Editing a nanobody against the UV DNA damage endonuclease of Deinococcus radiodurans

The starting design was a 126-residue nanobody (VHH) with no reliably predicted position on its target, the UV DNA damage endonuclease (uvsE) of Deinococcus radiodurans. Every structure and binding verdict here was computed, and none was measured.

Target sequence: MTSACEAVPQLGLVCLTVGPEVRFRTVTLSRYRALSPAEREAKLLDLYSSNIKTLRGAADYCAAHDIRLYRLSSSLFPMLDLAGDDTGAAVLTHLAPQLLEAGHAFTDAGVRLLMHPEQFIVLNSDRPEVRESSVRAMSAHARVMDGLGLARTPWNLLLLHGGKGGRGAELAALIPDLPDPVRLRLGLENDERAYSPAELLPICEATGTPLVFDAHHHVVHDKLPDQEDPSVREWVLRARATWQPPEWQVVHLSNGIEGPQDRRHSHLIADFPSAYADVPWIEVEAKGKEEAIAALRLMAPFKKD

Starting nanobody: EVQLVESGGRLVRTGGSLRLSCAASGFTFSDYTMAWFRQAPGKEREVVAAISWSSSSTLHSDFVKGRFTISRDNAKNTVYLQMNSLKPEDTAVYYCAARSQYEQNDETDAESYEYWGQGTQVTVSS

Structure prediction before any mutation:
Amino acid sequence: MTSACEAVPQLGLVCLTVGPEVRFRTVTLSRYRALSPAEREAKLLDLYSSNIKTLRGAADYCAAHDIRLYRLSSSLFPMLDLAGDDTGAAVLTHLAPQLLEAGHAFTDAGVRLLMHPEQFIVLNSDRPEVRESSVRAMSAHARVMDGLGLARTPWNLLLLHGGKGGRGAELAALIPDLPDPVRLRLGLENDERAYSPAELLPICEATGTPLVFDAHHHVVHDKLPDQEDPSVREWVLRARATWQPPEWQVVHLSNGIEGPQDRRHSHLIADFPSAYADVPWIEVEAKGKEEAIAALRLMAPFKKD
Amino acid sequence: EVQLVESGGRLVRTGGSLRLSCAASGFTFSDYTMAWFRQAPGKEREVVAAISWSSSSTLHSDFVKGRFTISRDNAKNTVYLQMNSLKPEDTAVYYCAARSQYEQNDETDAESYEYWGQGTQVTVSS
């Protein structure tokens, strides 16, 4: 553990590169459903094998560029969570040695891995079928993390927003009943509308779930002038207290395209919040990906004379 | 100006198939989650299917699972709904809807969708 006075934050790469180095193959549901069972198996075997090789390349990329935090794409293994079709699960099981080797490439290089599934996952939905599909999707992501050999701790975070607004009590009540591979990795992030950090904090405290603070979301939610507002530092510290150990704290960094209230992510980060200077781990949510990381490294507090 | 224009709704017999299309303009299509909603007379609007802005994820409501498939073509700015094994209960006006990738509310919630088409009528005869 480094002291706060001596270390700068680790800047994380999110999913892909702008360049060609880290790009994953996909298949659509409609294309997949047009295939026979044998064709589905062959398709997923080829696709999953290719994406695992690309993951190995992503580990090399991170090592070569001194990137120590990487957000895995939640789309690495399409159809893995498809209800009534276990083809993806069977293919992934067949590829278990290759998947584990890819995970070791990251951990041997000192690269922390996490995942932020964003779409169609609403654990506290008022619709039972959405809750059920949400748990299934999260279990599939946790299965990928297990297959990579990643510990079931928030070091290897599975991150969500708070979900359906006005249902914080339901979220707090369901978290203890989540499958262990999901529950033990779960984190919650504040958003611009449904859940402020103030609304998430009691949920996080009651369930032992880390809070990932997003200053951009906070500024939009509370209509603050910018990310230098004093409450940003207050929430960095309050969120840190939910992390065990606190040096595992992750925050999210983004800027708005047209200003602090614009929810759209800019290509680069022009305004680095001073409150983030001592945070150990930052996911850089900029459309410029590795270009944004490179640009940040030329700014305080990262800049070297 | 944003426009969503549905087409393909018509009268079809029970067990038949139909493909709905929705042509989008006036926004960056690949930044939006697209959905089909339907509304039968006297009923509330309900989600049928949704497809993520990245095309990586889909949601289909239980009442259509296995029979309907949403897809999108980002090069043509178009979202589709392939409807197979149609039933009289599928009779409704079908609406195309769009929401930003930055919207974080429940994707099944019609209130989270900022742009809507005028609808296309699907009628399934017995």

Residues are numbered sequentially along each chain, without an antibody numbering scheme. Each step made one edit to the best design so far and was judged against that design.

The first step was D31Q in the nanobody's CDR1, which exchanged a short acidic side chain for a longer, neutral amide. Because the starting placement was uncertain, D31 had no identifiable partner. The calculation disfavored the edit. The variant still lacked a dependable pose, so no contacts could explain the loss, and D31 stayed.

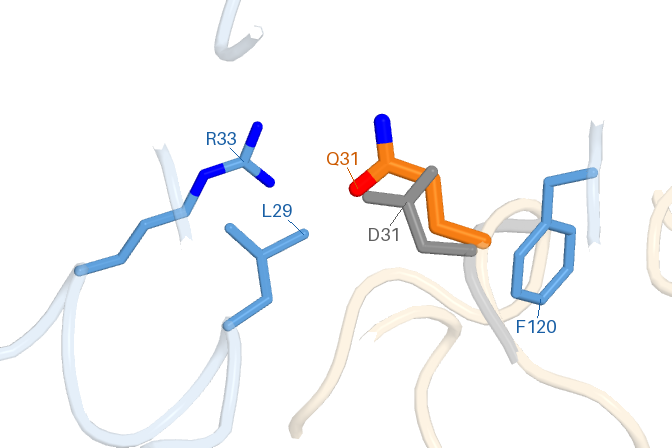
The D31Q edit, with the old side chain in gray, the new one in orange, and target residues L29, R33 and F120 in blue. These views use one predicted model apiece and draw its polar contacts as dashes; only those that persist from model to model count as bonds in the text.

Next, Q104N shortened an amide side chain in CDR3 by one methylene group. Q104 likewise had no contacts that could be trusted. This variant was predicted to bind worse. Its position on the target remained unresolved, leaving the cause unclear, and the edit was dropped.

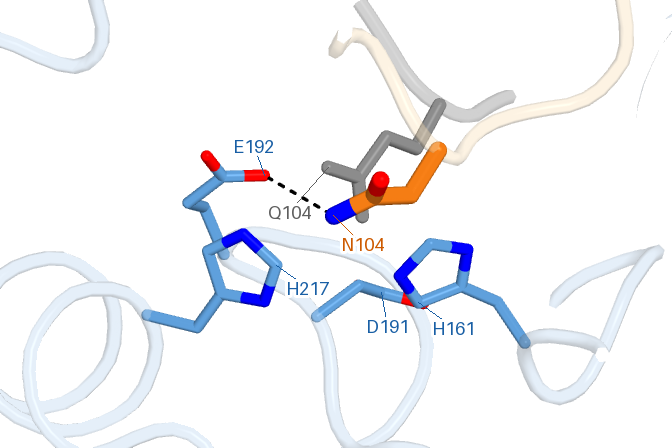
The Q104N edit, shown with target residues H161, D191, E192 and H217.

In CDR2, L59I replaced a leucine, also without assignable partners, with an isomer that branches closer to the backbone. The result was a predicted loss. Reshaping the side chain at the same size did not settle the nanobody onto the target, and the starting sequence remained the best design so far.

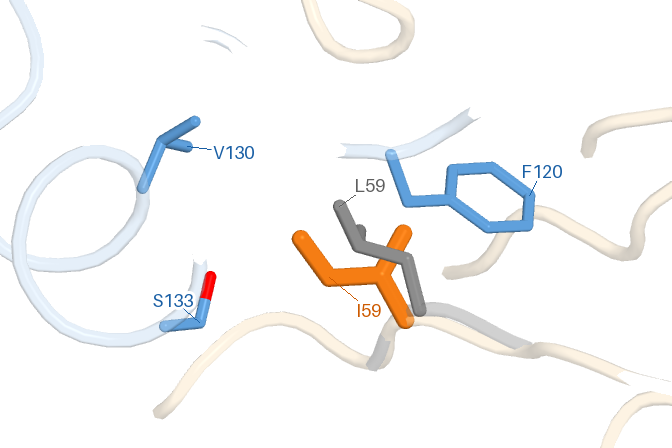
The L59I edit, shown with target residues F120, V130 and S133.

At the same position, L59F exchanged that leucine for a larger, aromatic side chain. The calculation strongly favored it. The nanobody now adopted a well-defined pose, with F59 resting against target residues F120 and V130. A broad, flat ring probably covered this hydrophobic patch in a way that neither leucine nor isoleucine could. L59F was carried forward, and its pose gave a basis for reading contacts.

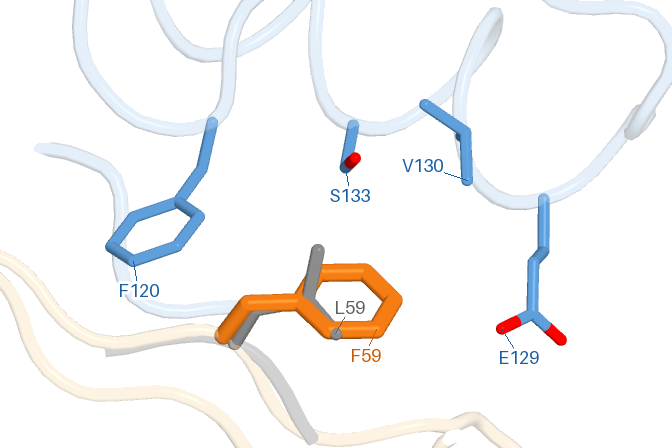
The L59F edit, shown with target residues F120, E129, V130 and S133.

The following step, S52W, put the largest side chain in place of a small one in CDR2. S52 had formed a hydrogen bond with target Q119 and lain against both Q119 and F120. A large predicted loss followed. The nanobody could no longer be placed with confidence. Most likely the serine occupied a space too tight for an indole ring, and the loss of its hydroxyl may have added to the cost. S52 was retained.

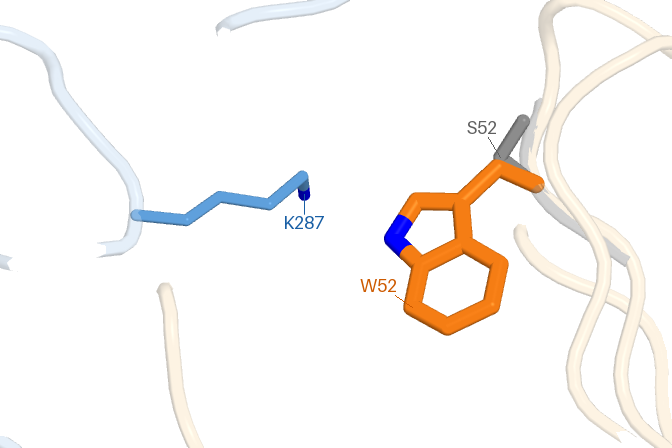
The S52W edit, shown with target residue K287.

Also in CDR2, S56K introduced a long, positively charged side chain where serine had made a hydrogen bond to target S75. The variant was predicted to bind better. K56 lay against target T26 and S75, while hydrogen bonds elsewhere disappeared, from nanobody S57 to target Q119 and from nanobody Q104 to target H161. The lysine had no salt-bridge partner, so its benefit may have come from the reach and surface of its long chain, enough to outweigh the lost bonds. S56K joined L59F in the best design so far.

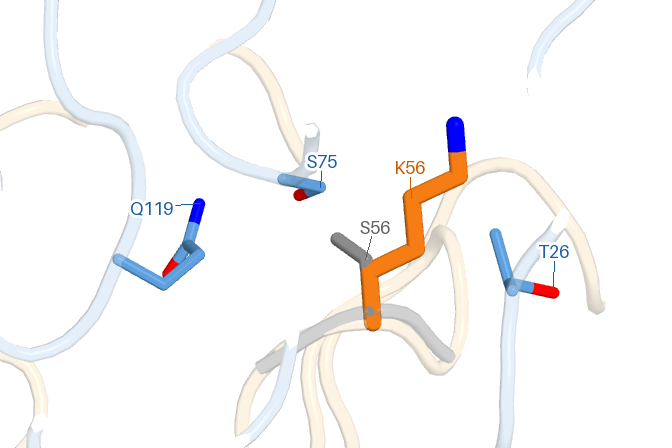
The S56K edit, shown with target residues T26, S75 and Q119.

T58V then swapped a hydroxyl for a methyl group in CDR2, keeping nearly the same shape. T58 had only grazed target L29 and F120. This edit was disfavored by the calculation. V58 made closer contact with L29, nanobody S52 and S57 gained hydrogen bonds to target Q119, and nanobody F59 reached target E129. Those added contacts did not account for the result, a reminder that a busier interface need not be a better one. The threonine stayed.

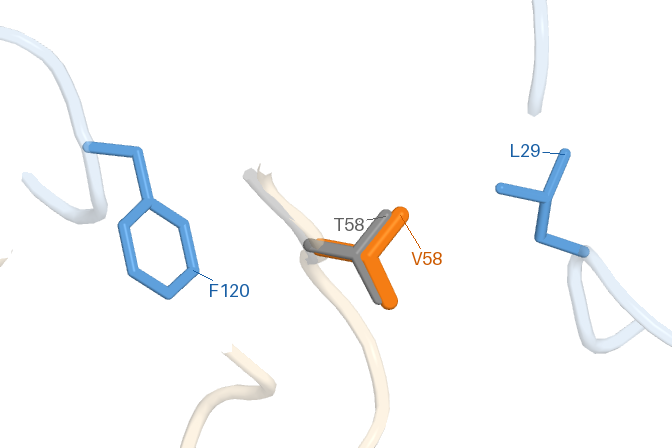
The T58V edit, shown with target residues L29 and F120.

In CDR3, Q104H replaced an amide with an imidazole ring. The glutamine had rested against target H161 and D191. The step brought a predicted gain. H104 kept both contacts and added a hydrogen bond to target E192. Histidine can donate or accept hydrogen bonds and is less flexible than glutamine, which plausibly suited this polar, acidic part of the target. The shorter asparagine may have lacked the reach, although it was tried before there was a reliable pose. Q104H was kept.

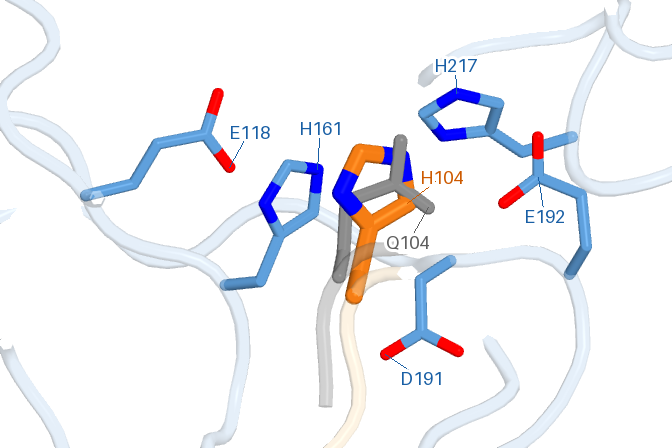
The Q104H edit, shown with target residues E118, H161, D191, E192 and H217.

Further along CDR3, E107L exchanged an acidic side chain for a hydrophobic one. E107 had leaned on target F120 and formed a hydrogen bond with its backbone. Predicted binding was essentially unchanged. L107 still touched F120 but gave up the hydrogen bond. Elsewhere, nanobody D31 gained a salt bridge with target K287, and nanobody S52 traded its packing against target Q119 for contact and a hydrogen bond with E118. Nanobody H104 lost its bond to target E192, and nanobody T108 lost touch with target V130. These changes may have roughly cancelled, and the best design so far kept E107.

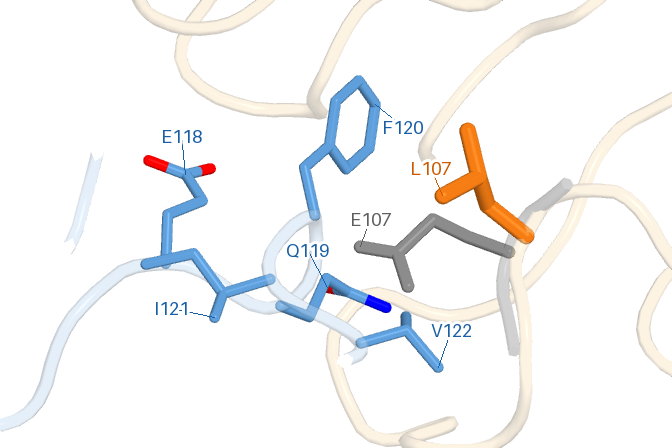
The E107L edit, shown with target residues E118 through V122.

E107W replaced the same glutamate, with its contact and backbone hydrogen bond at target F120, by a bulky double ring. This variant was predicted to bind far worse. W107 touched F120, but the nanobody shifted on the target. Its T33 and A50 came away from F120, and its S52 from target Q119. New links formed, from nanobody D31 to target K287 and from nanobody S52 and S54 to target E118, but apparently did not compensate. Since leucine had been tolerated, excess bulk was a likelier cause than the missing charge. The edit was discarded.

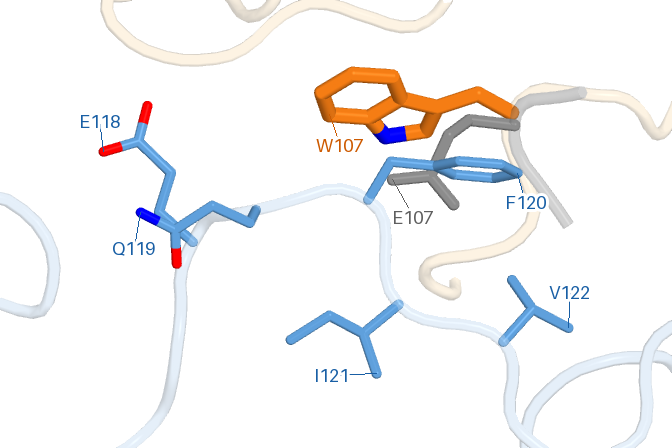
The E107W edit, shown with target residues E118 through V122.

Back in CDR2, F59N put a small polar amide in place of the ring that had covered target F120 and V130. The calculation strongly disfavored the change. No dependable pose remained. Together with the leucine and isoleucine variants, this suggested that position 59 needed both hydrophobic character and the breadth of an aromatic ring to hold the nanobody in place. F59 stayed.

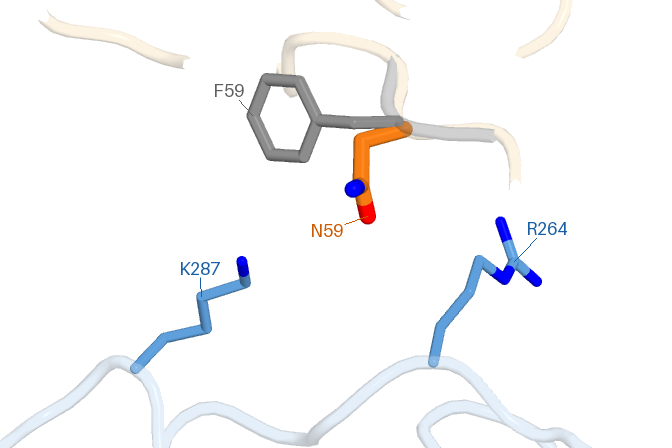
The F59N edit, shown with target residues R264 and K287.

With E107F, a single aromatic ring took the place of the CDR3 glutamate that had touched target F120 and bonded to its backbone. The outcome was a predicted gain. F107 contacted target F120, V122 and V130. Nanobody H104 switched its hydrogen bond from target E192 to H161, and nanobody T108 moved its contact from target V130 to R127. Phenylalanine seemed to match the available space, reaching more of the hydrophobic patch than leucine without displacing the nanobody as tryptophan had. E107F was carried forward.

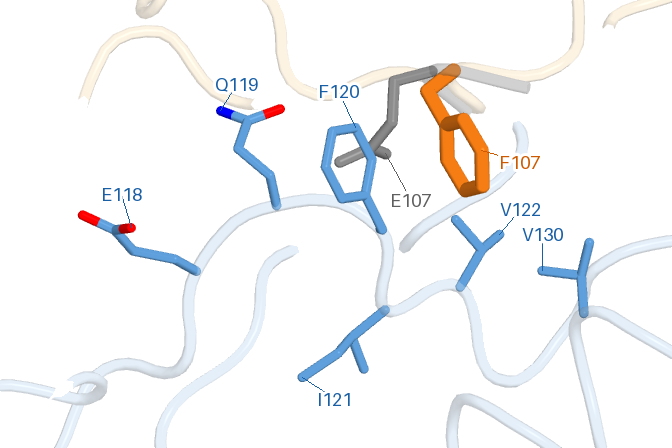
The E107F edit, shown with target residues E118 through V122 and V130.

Another CDR3 edit, E111Y, replaced a glutamate that had only brushed target R193 with a neutral aromatic residue. It produced a large predicted loss. Y111 lay against target R263, but with the nanobody in a different pose. The negative charge may have been useful near the target's arginines, or the ring may not have fitted the earlier arrangement; so slight an original contact could not settle the question. E111 was retained.

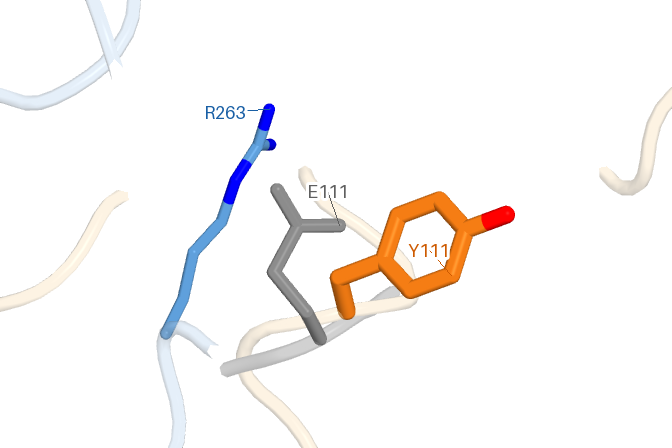
The E111Y edit, shown with target residue R263.

K56S restored the original serine in CDR2, removing the lysine that had lain against target T26 and S75. The reverted design was predicted to bind much worse. The nanobody took up another pose, in which S56 made only glancing contact with target S125, R127, V130 and K164. The direction agreed with the earlier S56K step, but the effect was larger. Serine had been compatible with a well-defined pose before positions 104 and 107 changed, so the value of the lysine probably depended on the rest of the sequence. K56 stayed.

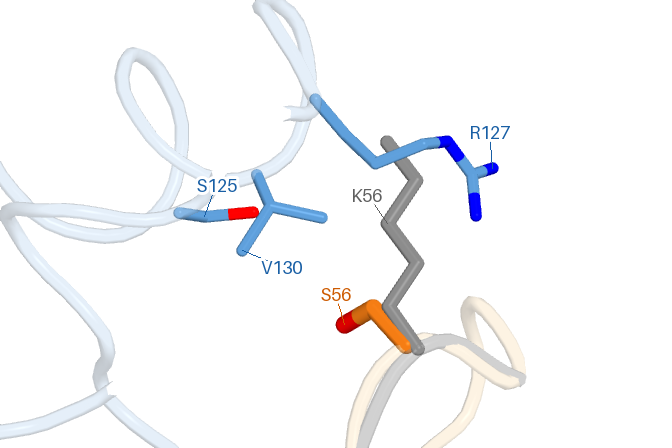
The K56S edit, shown with target residues S125, R127 and V130.

The best design overall combined S56K, L59F, Q104H and E107F. It was predicted to bind far better than the starting nanobody, and its interface was modelled with confidence.

Final nanobody: EVQLVESGGRLVRTGGSLRLSCAASGFTFSDYTMAWFRQAPGKEREVVAAISWSSKSTFHSDFVKGRFTISRDNAKNTVYLQMNSLKPEDTAVYYCAARSQYEHNDFTDAESYEYWGQGTQVTVSS

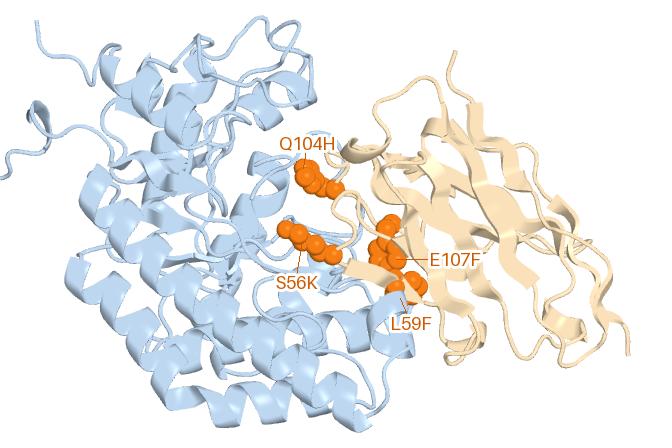
The whole final complex, with the target in pale blue, the nanobody in pale orange, and the side chains that differ from the start as orange spheres.

Above all, the predictions favored a binder that covered the target's hydrophobic patch at F120, V122 and V130. Phenylalanines at nanobody positions 59 and 107 did this best among the residues tried, while the small nanobody residues T33, A50, S52 and S57 fitted around F120. The calculation also preferred a long lysine at position 56, against target T26 and S75, and a hydrogen-bonding histidine at position 104, beside target H161 and D191.

Other contacts completed the modelled interface, although no step tested them. Nanobody Y102 lay along target R263, R264 and H265. Nanobody E103 formed salt bridges with target R193 and R263, as did nanobody D109 with target K164, and framework residues F68 and T69 made hydrogen bonds to target R33.

The predictions argued against tryptophan at nanobody positions 52 and 107, smaller aliphatic or polar residues at 59, and serine at 56. They also favored leaving the nanobody's T58 and E111 as they were: both made little contact with the target, yet a more hydrophobic replacement at either position was predicted to weaken binding.